A nanobody against a Mesorhizobium DUF982 protein

A methionine just past the end of a short strand marks this site on a DUF982 domain-containing protein from Mesorhizobium. Beside it lies a largely nonpolar helical surface with charged residues around its rim. All structures and binding effects described here are predicted by computation, and none has been measured.

Target sequence: MNCDRDGSRHSSSERITPLRRCCLRSQGVAVMRDEQFDIPVTIESERIGRPLAVTRTVQAASLLVDKWPDEKRGPKYRAALKAMMDAMEQRRAVGSARRAFAAAAKEADVFVREGRH

Starting nanobody: QVQLVESGGGLVQAGGSLRLSCAASGITVSEYFMAWYRQDPGKQRALVARIFRRGRTDYDDSVKGRFTISRDNAKNTVHLQMNSLKPEDTAVYYCNAASLSRLLFYWGQGTQVTVSS

Computed backbone of the complex, before any changes:
Amino acid sequence: MNCDRDGSRHSSSERITPLRRCCLRSQGVAVMRDEQFDIPVTIESERIGRPLAVTRTVQAASLLVDKWPDEKRGPKYRAALKAMMDAMEQRRAVGSARRAFAAAAKEADVFVREGRH
Amino acid sequence: QVQLVESGGGLVQAGGSLRLSCAASGITVSEYFMAWYRQDPGKQRALVARIFRRGRTDYDDSVKGRFTISRDNAKNTVHLQMNSLKPEDTAVYYCNAASLSRLLFYWGQGTQVTVSS
């Protein structure tokens, strides 16, 4: 039984039948998945002192959250973080999130390349 | 058991203010990336404001300077102070807690904000 489909039609918690209420996912916990990029995004890293190949959604999100300089957090940075979170919730294609991350790297002037070569 | 409970929404005239609160249980808000999202009918949830584990904040451009996210660790709550409200700010606002290391999102049930002309 596909609880997600049925739960979306009865959104009031007081009026949701027990079966549909068990499948409601609009509140509570959602499991994220760490996804591999279709191609790497290579960026400069001042902390590492060499280019860093970014290959996974959690890796990209962690860089954005923990390692991104404050002065480089413009519109592309915000779009990239949202895109990574959306991709890990499976609400966005991983390739779309990767392109958003590449754009954030370009905004921050740390972009090296997309791809292995 | 994790719960995020939003409060403080309601009807307000344009130019007015509201303060949203998110009371958390089952998690410690300082260990999570806490955020406020909004949802318009037929659209995906959009980030409004985020407060990172170390206290740094980030905002959507449309609310910057008008909204302030804050965290009260003693009360285990997160707030969104919404000033200079516009009819365009009308939406359901959701509290979100994210852990990249646990690969989990938690969502509240939402609180309605309606800004009249």

Numbering is sequential along each chain, with no antibody scheme. At the start, binder L103, F105 and W107 make backbone hydrogen bonds with target M32, A30 and G28, while CDR1 and CDR2 face the helices. Each mutant is made from and compared with the reference, the best design so far.

1. D58V+F105Y in the binder is expected to lower affinity for the target. In the reference, binder D58 in CDR2 lies against target R78, and binder F105 in CDR3 against target M32, M85 and E89. The mutant has no reliable pose, so the cost of removing a charge cannot be separated from that of adding a hydroxyl.

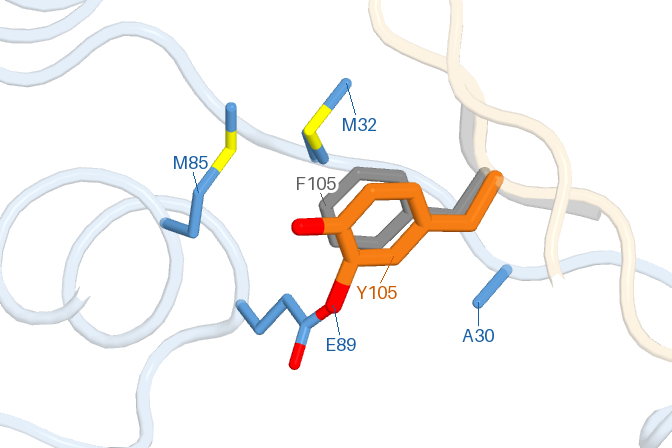
Binder F105Y near target A30, M32, M85 and E89, with the old side chain gray, the new one orange and target residues blue. Throughout, dashed lines are the polar contacts of just the one model drawn; some don't hold up in repeat predictions, and the text doesn't count them.

2. The D58E+L103K+F105Y mutant is predicted to associate more readily than the reference. Binder K103 keeps the backbone bond to target M32, reaches target V58 and forms a salt bridge with target D34. Binder E58 only grazes target Y77, and binder Y105 adds packing against target A30. The salt bridge is a plausible contributor, though no edit is isolated. All three enter the new reference.

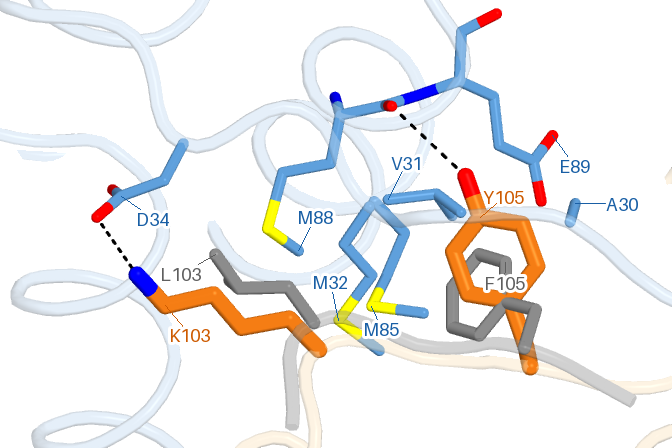
Binder F105Y and L103K beside target A30, M32, D34, M85 and E89.

3. For F52Y, the modelled consequence for complex formation is essentially nil. This CDR2 ring keeps target L81 but leaves V65. As the pose shifts, binder Y37 gains a hydrogen bond to target E89 and binder R56 loses its salt bridge to target D70. These changes may offset each other, and the reference stands.

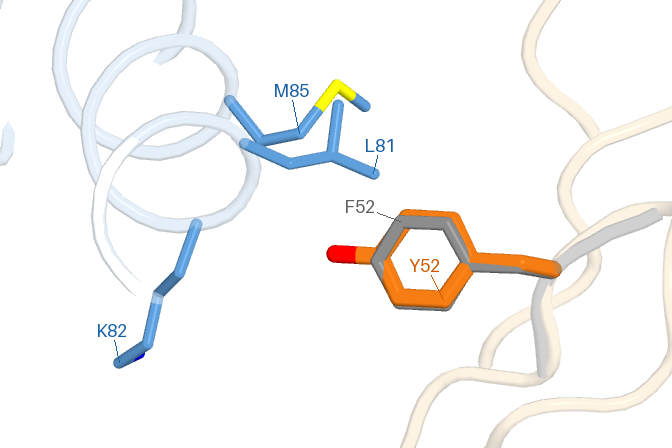
Binder F52Y near target L81, K82 and M85, with the old binder laid onto the new pose.

4. The computed affinity of the F52H+R53K+R56N mutant, set against the reference, comes out about even. Binder H52 still meets target L81, but the CDR2 salt bridges to target D66 and D70 disappear. Either these bridges are worth little, or new contacts from binder Y37 and R50 to target E89 and M85 compensate. The edits are not kept.

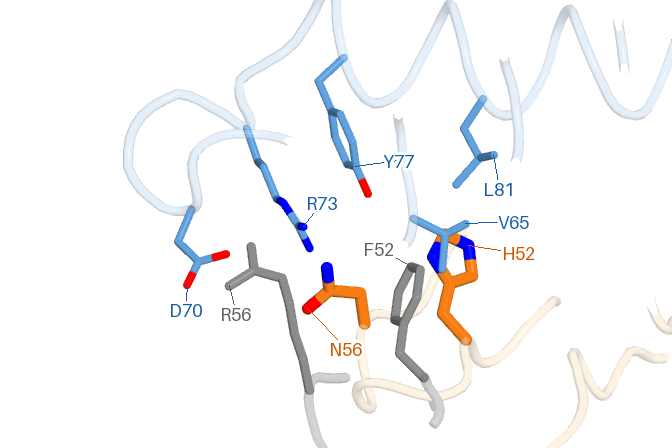
Binder F52H and R56N among target V65, D70, R73, Y77 and L81.

5. S99D+L100V is expected to lower affinity sharply. In the reference CDR3, S99 only brushes target M32, whereas binder L100 nestles among target M32, V58, A61, S62, V65 and M88. The shorter, beta-branched valine may fail to fill that hollow, but with two edits and no dependable pose the cause is uncertain.

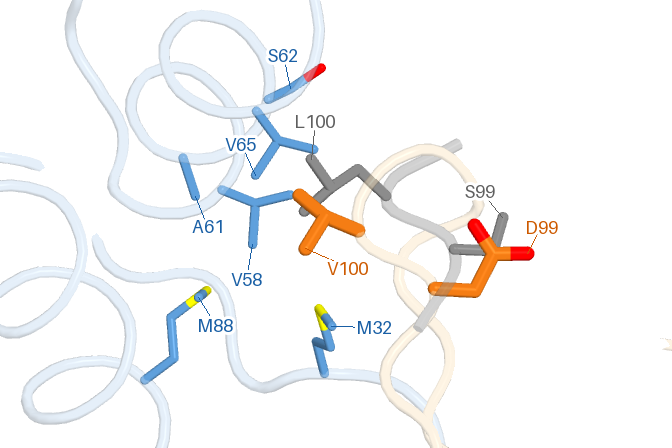
Binder L100V and S99D near target M32, V58, A61, V65 and M88.

6. The F33I+L100Y mutant is predicted to associate about as readily as the reference, which stays in place. Binder I33 in CDR1 keeps target V65 but gives up M85. In a shifted pose, binder Y100 picks up target M85 and loses target V58. The hollow thus appears able to take an aromatic ring, at least alongside a smaller binder residue 33.

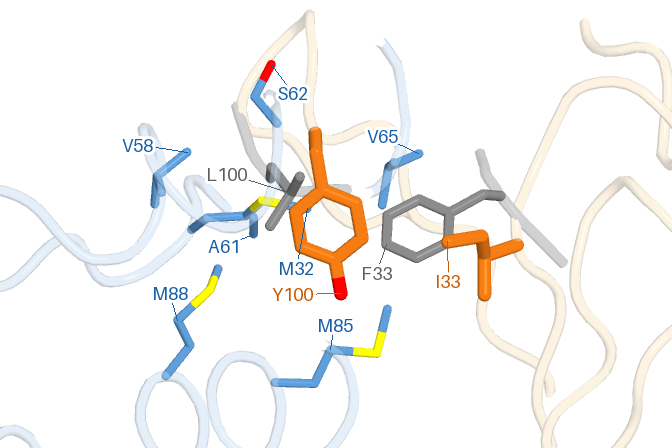
Binder L100Y and F33I near target M32, A61, V65, M85 and M88.

7. Y106H makes no appreciable difference to predicted complex formation. Both rings rest against target V29 on the strand, which suggests that this contact does not specifically need tyrosine. The reference retains Y106.

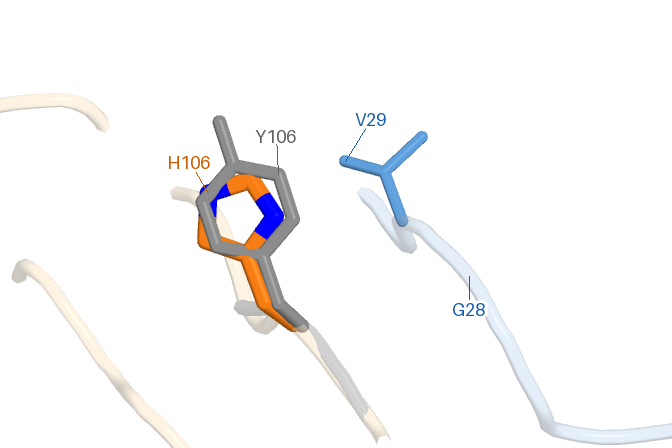
Binder Y106H beside target G28 and V29, with the old binder laid onto the new pose.

8. The modelled affinity of the F52W+S99I+K103R mutant comes out far behind that of the reference. Tryptophan adds bulk where binder F52 meets target V65 and L81, and arginine reshapes the charged group that pairs with target D34. Isoleucine enlarges a residue that hardly reaches the target. No credible pose emerges to show which edit is responsible.

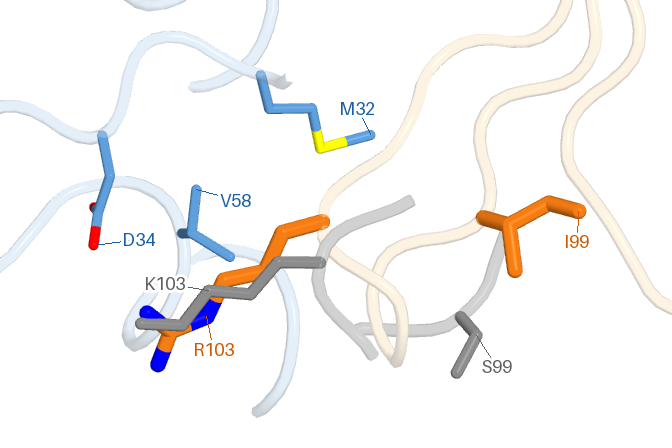
Binder K103R and S99I near target M32, D34 and V58.

9. L100N in the binder is expected to lower affinity greatly, and the mutant cannot be placed on the target with confidence. Asparagine is close to leucine in size, but its amide needs hydrogen-bond partners that target M32, V58, A61, V65 and M88 are poorly equipped to offer. This single edit suggests that binder position 100 needs a substantial nonpolar surface.

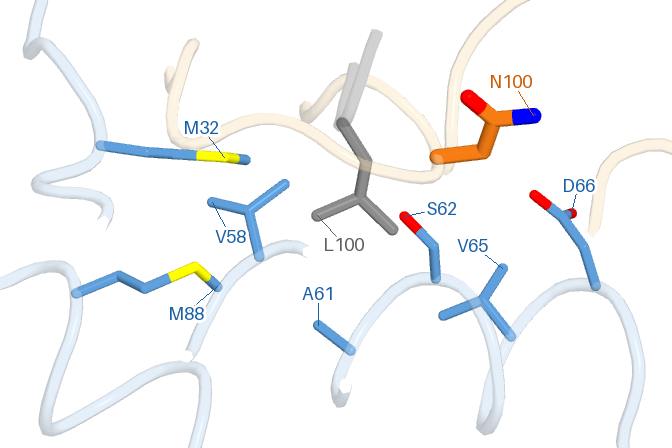
Binder L100N among target M32, V58, A61, V65 and M88, with the mutant laid onto the earlier design's pose.

10. The Y105F mutant is predicted to associate far more readily than the reference, and replaces it. The restored phenylalanine keeps the backbone bond to target A30 and adds target M88 to its contacts with M32, M85 and E89. A hydroxyl is probably costly to bury among these methionines, so the gain in mutant 2 likely came despite F105Y. The improvement also survives the loss of the salt bridge between binder R56 and target D70.

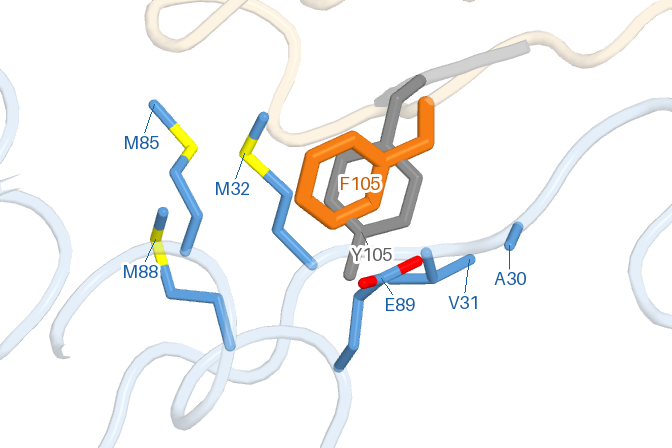
Binder Y105F among target A30, M32, M85, M88 and E89.

11. For F33Y+R53K+Y106W, the computed consequence for complex formation is a loss. Binder Y33 gains a hydrogen bond to target D66, but the salt bridge to that aspartate vanishes, leaving binder K53 without a stable partner. Binder W106 still covers target V29, while binder L100 loses target V58. The new hydrogen bond apparently does not repay the combined changes.

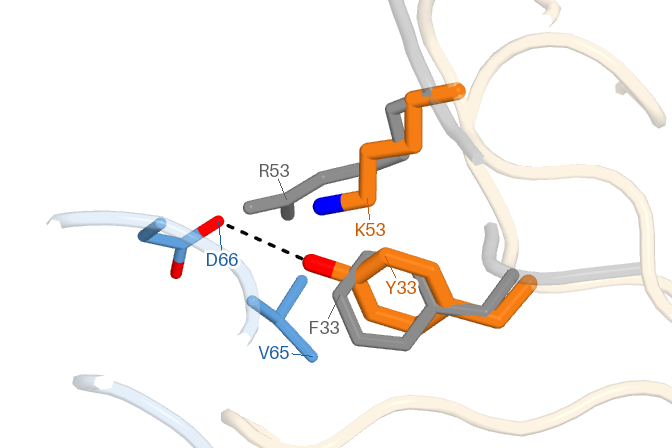
Binder F33Y and R53K beside target V65 and D66.

12. The predicted affinity of the L100F mutant, set against the reference, comes out ahead. Phenylalanine keeps all of leucine's partners and also reaches target M85, while binder R53 settles against target D66. A larger side chain with no polar group seems to fill the hollow more completely. The edit is carried forward.

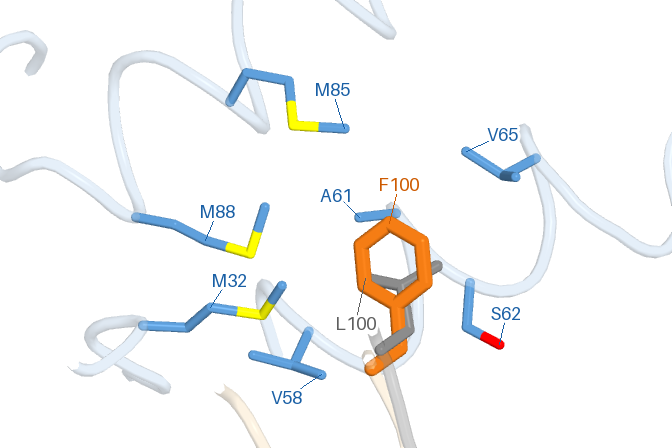
Binder L100F among target M32, V58, A61, S62, V65, M85 and M88.

13. S99V is expected to leave affinity essentially intact. Valine, like serine, makes only glancing contact with target M32, so its added nonpolar surface probably finds little to cover. The reference is unchanged.

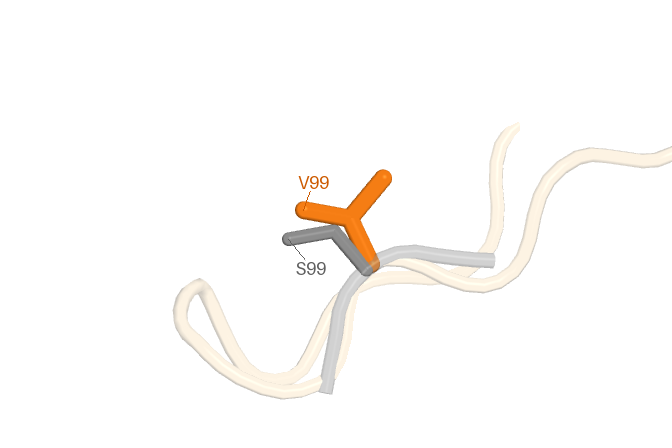
Binder S99V, with no target residue close enough to be drawn.

14. The A98L+S99K mutant is modelled as associating far less readily than the reference. Binder L98 now presses against target M32 and M85, while binder F105 loses target M85 and gains packing on target A30. Binder K99 remains marginal. Leucine may be displacing a well-seated ring, although an effect of the added positive charge cannot be excluded.

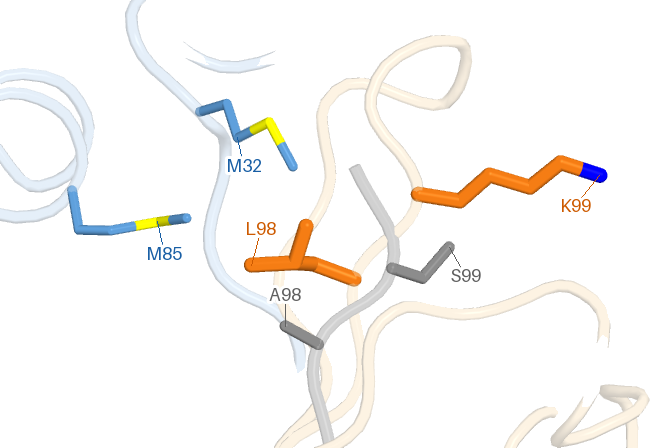
Binder A98L and S99K near target M32 and M85.

15. R50K+F52L+F100P brings a large predicted loss in complex formation, with no trustworthy pose. Binder R50 and F52 both meet target L81 in the reference, and both become smaller. Proline removes the aromatic ring from the hollow and constrains the CDR3 backbone. Earlier mutants make F100P the likeliest cause, but it is not tested alone.

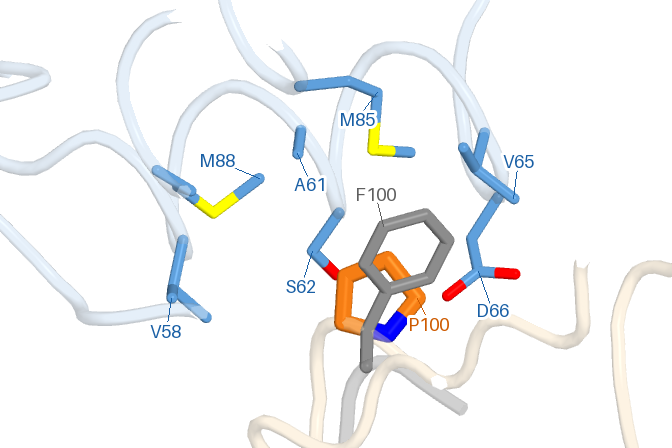
Binder F100P near target V58, A61, S62, V65, M85 and M88.

16. The computed affinity of the R53K mutant comes out roughly level with the reference. Lysine packs less against target D66 but preserves the salt bridge, so either positive side chain seems to serve. R53K alone is therefore unlikely to explain mutant 11. The reference keeps arginine.

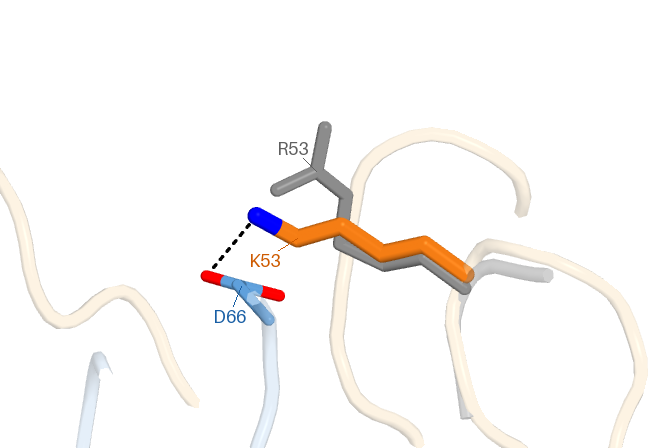
Binder R53K beside target D66.

17. F52L+E58Y+A98P is expected to lower affinity for the target. Binder Y58 gains contact with target Y77 and R78, and binder P98 with target M85. However, binder L52 leaves target V65 and scarcely reaches L81, while binder R50 and L104 lose target L81 and V31, respectively. The lost packing may outweigh the new, though no single edit can be blamed.

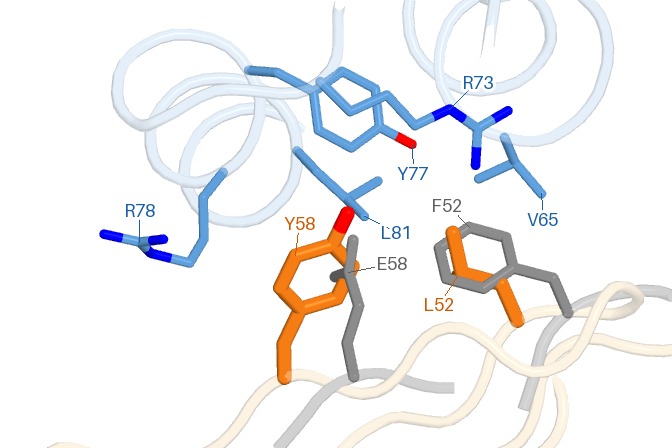
Binder F52L and E58Y near target V65, R73, Y77, R78 and L81.

18. The F33L+S99D mutant is predicted to associate more readily than the reference, and both edits are kept. Binder L33 holds target V65 but loses M85, and binder D99 only skims target M32, so the contacts do not explain the gain. The tolerance of aspartate here does point toward L100V as the problem in mutant 5, although the backgrounds differ.

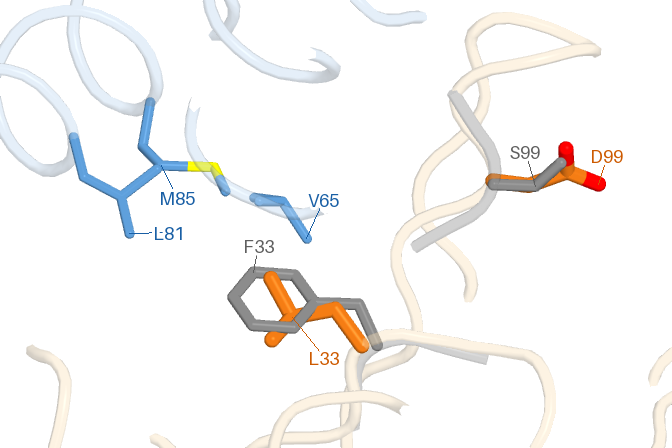
Binder F33L and S99D near target V65, L81 and M85.

The best design overall is mutant 18: QVQLVESGGGLVQAGGSLRLSCAASGITVSEYLMAWYRQDPGKQRALVARIFRRGRTEYDDSVKGRFTISRDNAKNTVHLQMNSLKPEDTAVYYCNAADFSRKLFYWGQGTQVTVSS

It differs from the start by F33L+D58E+S99D+L100F+L103K. Its predicted binding is far better, and its interface is modelled with confidence.

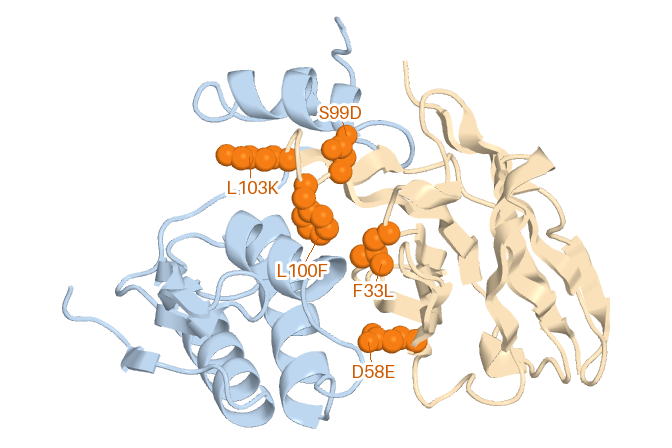
The final complex, with the target pale blue, the binder pale orange and the side chains that differ from the start as orange spheres.

The predictions favor a binder that pairs its backbone with target G28, A30 and M32 and sets two nonpolar rings against the methionine-rich surface alongside. Phenylalanine is the best residue tried at both binder position 100, between target M32 and the helices, and binder position 105, against target M32, M85 and M88. Single edits support both choices.

Around this core, the favored binder has an aromatic residue at 52 for target L81, a nonpolar one at 33 for target V65, and a ring at 106 for target V29. Arginine or lysine at binder 53 meets target D66, and lysine at binder 103 meets target D34. Binder L33, E58, D99 and K103 are supported only in combination with other edits.

The predictions argue against a small polar residue at binder position 100 and a hydroxyl on the ring at 105. Less directly, they also disfavor valine or proline at 100, added bulk at 98 and leucine at 52.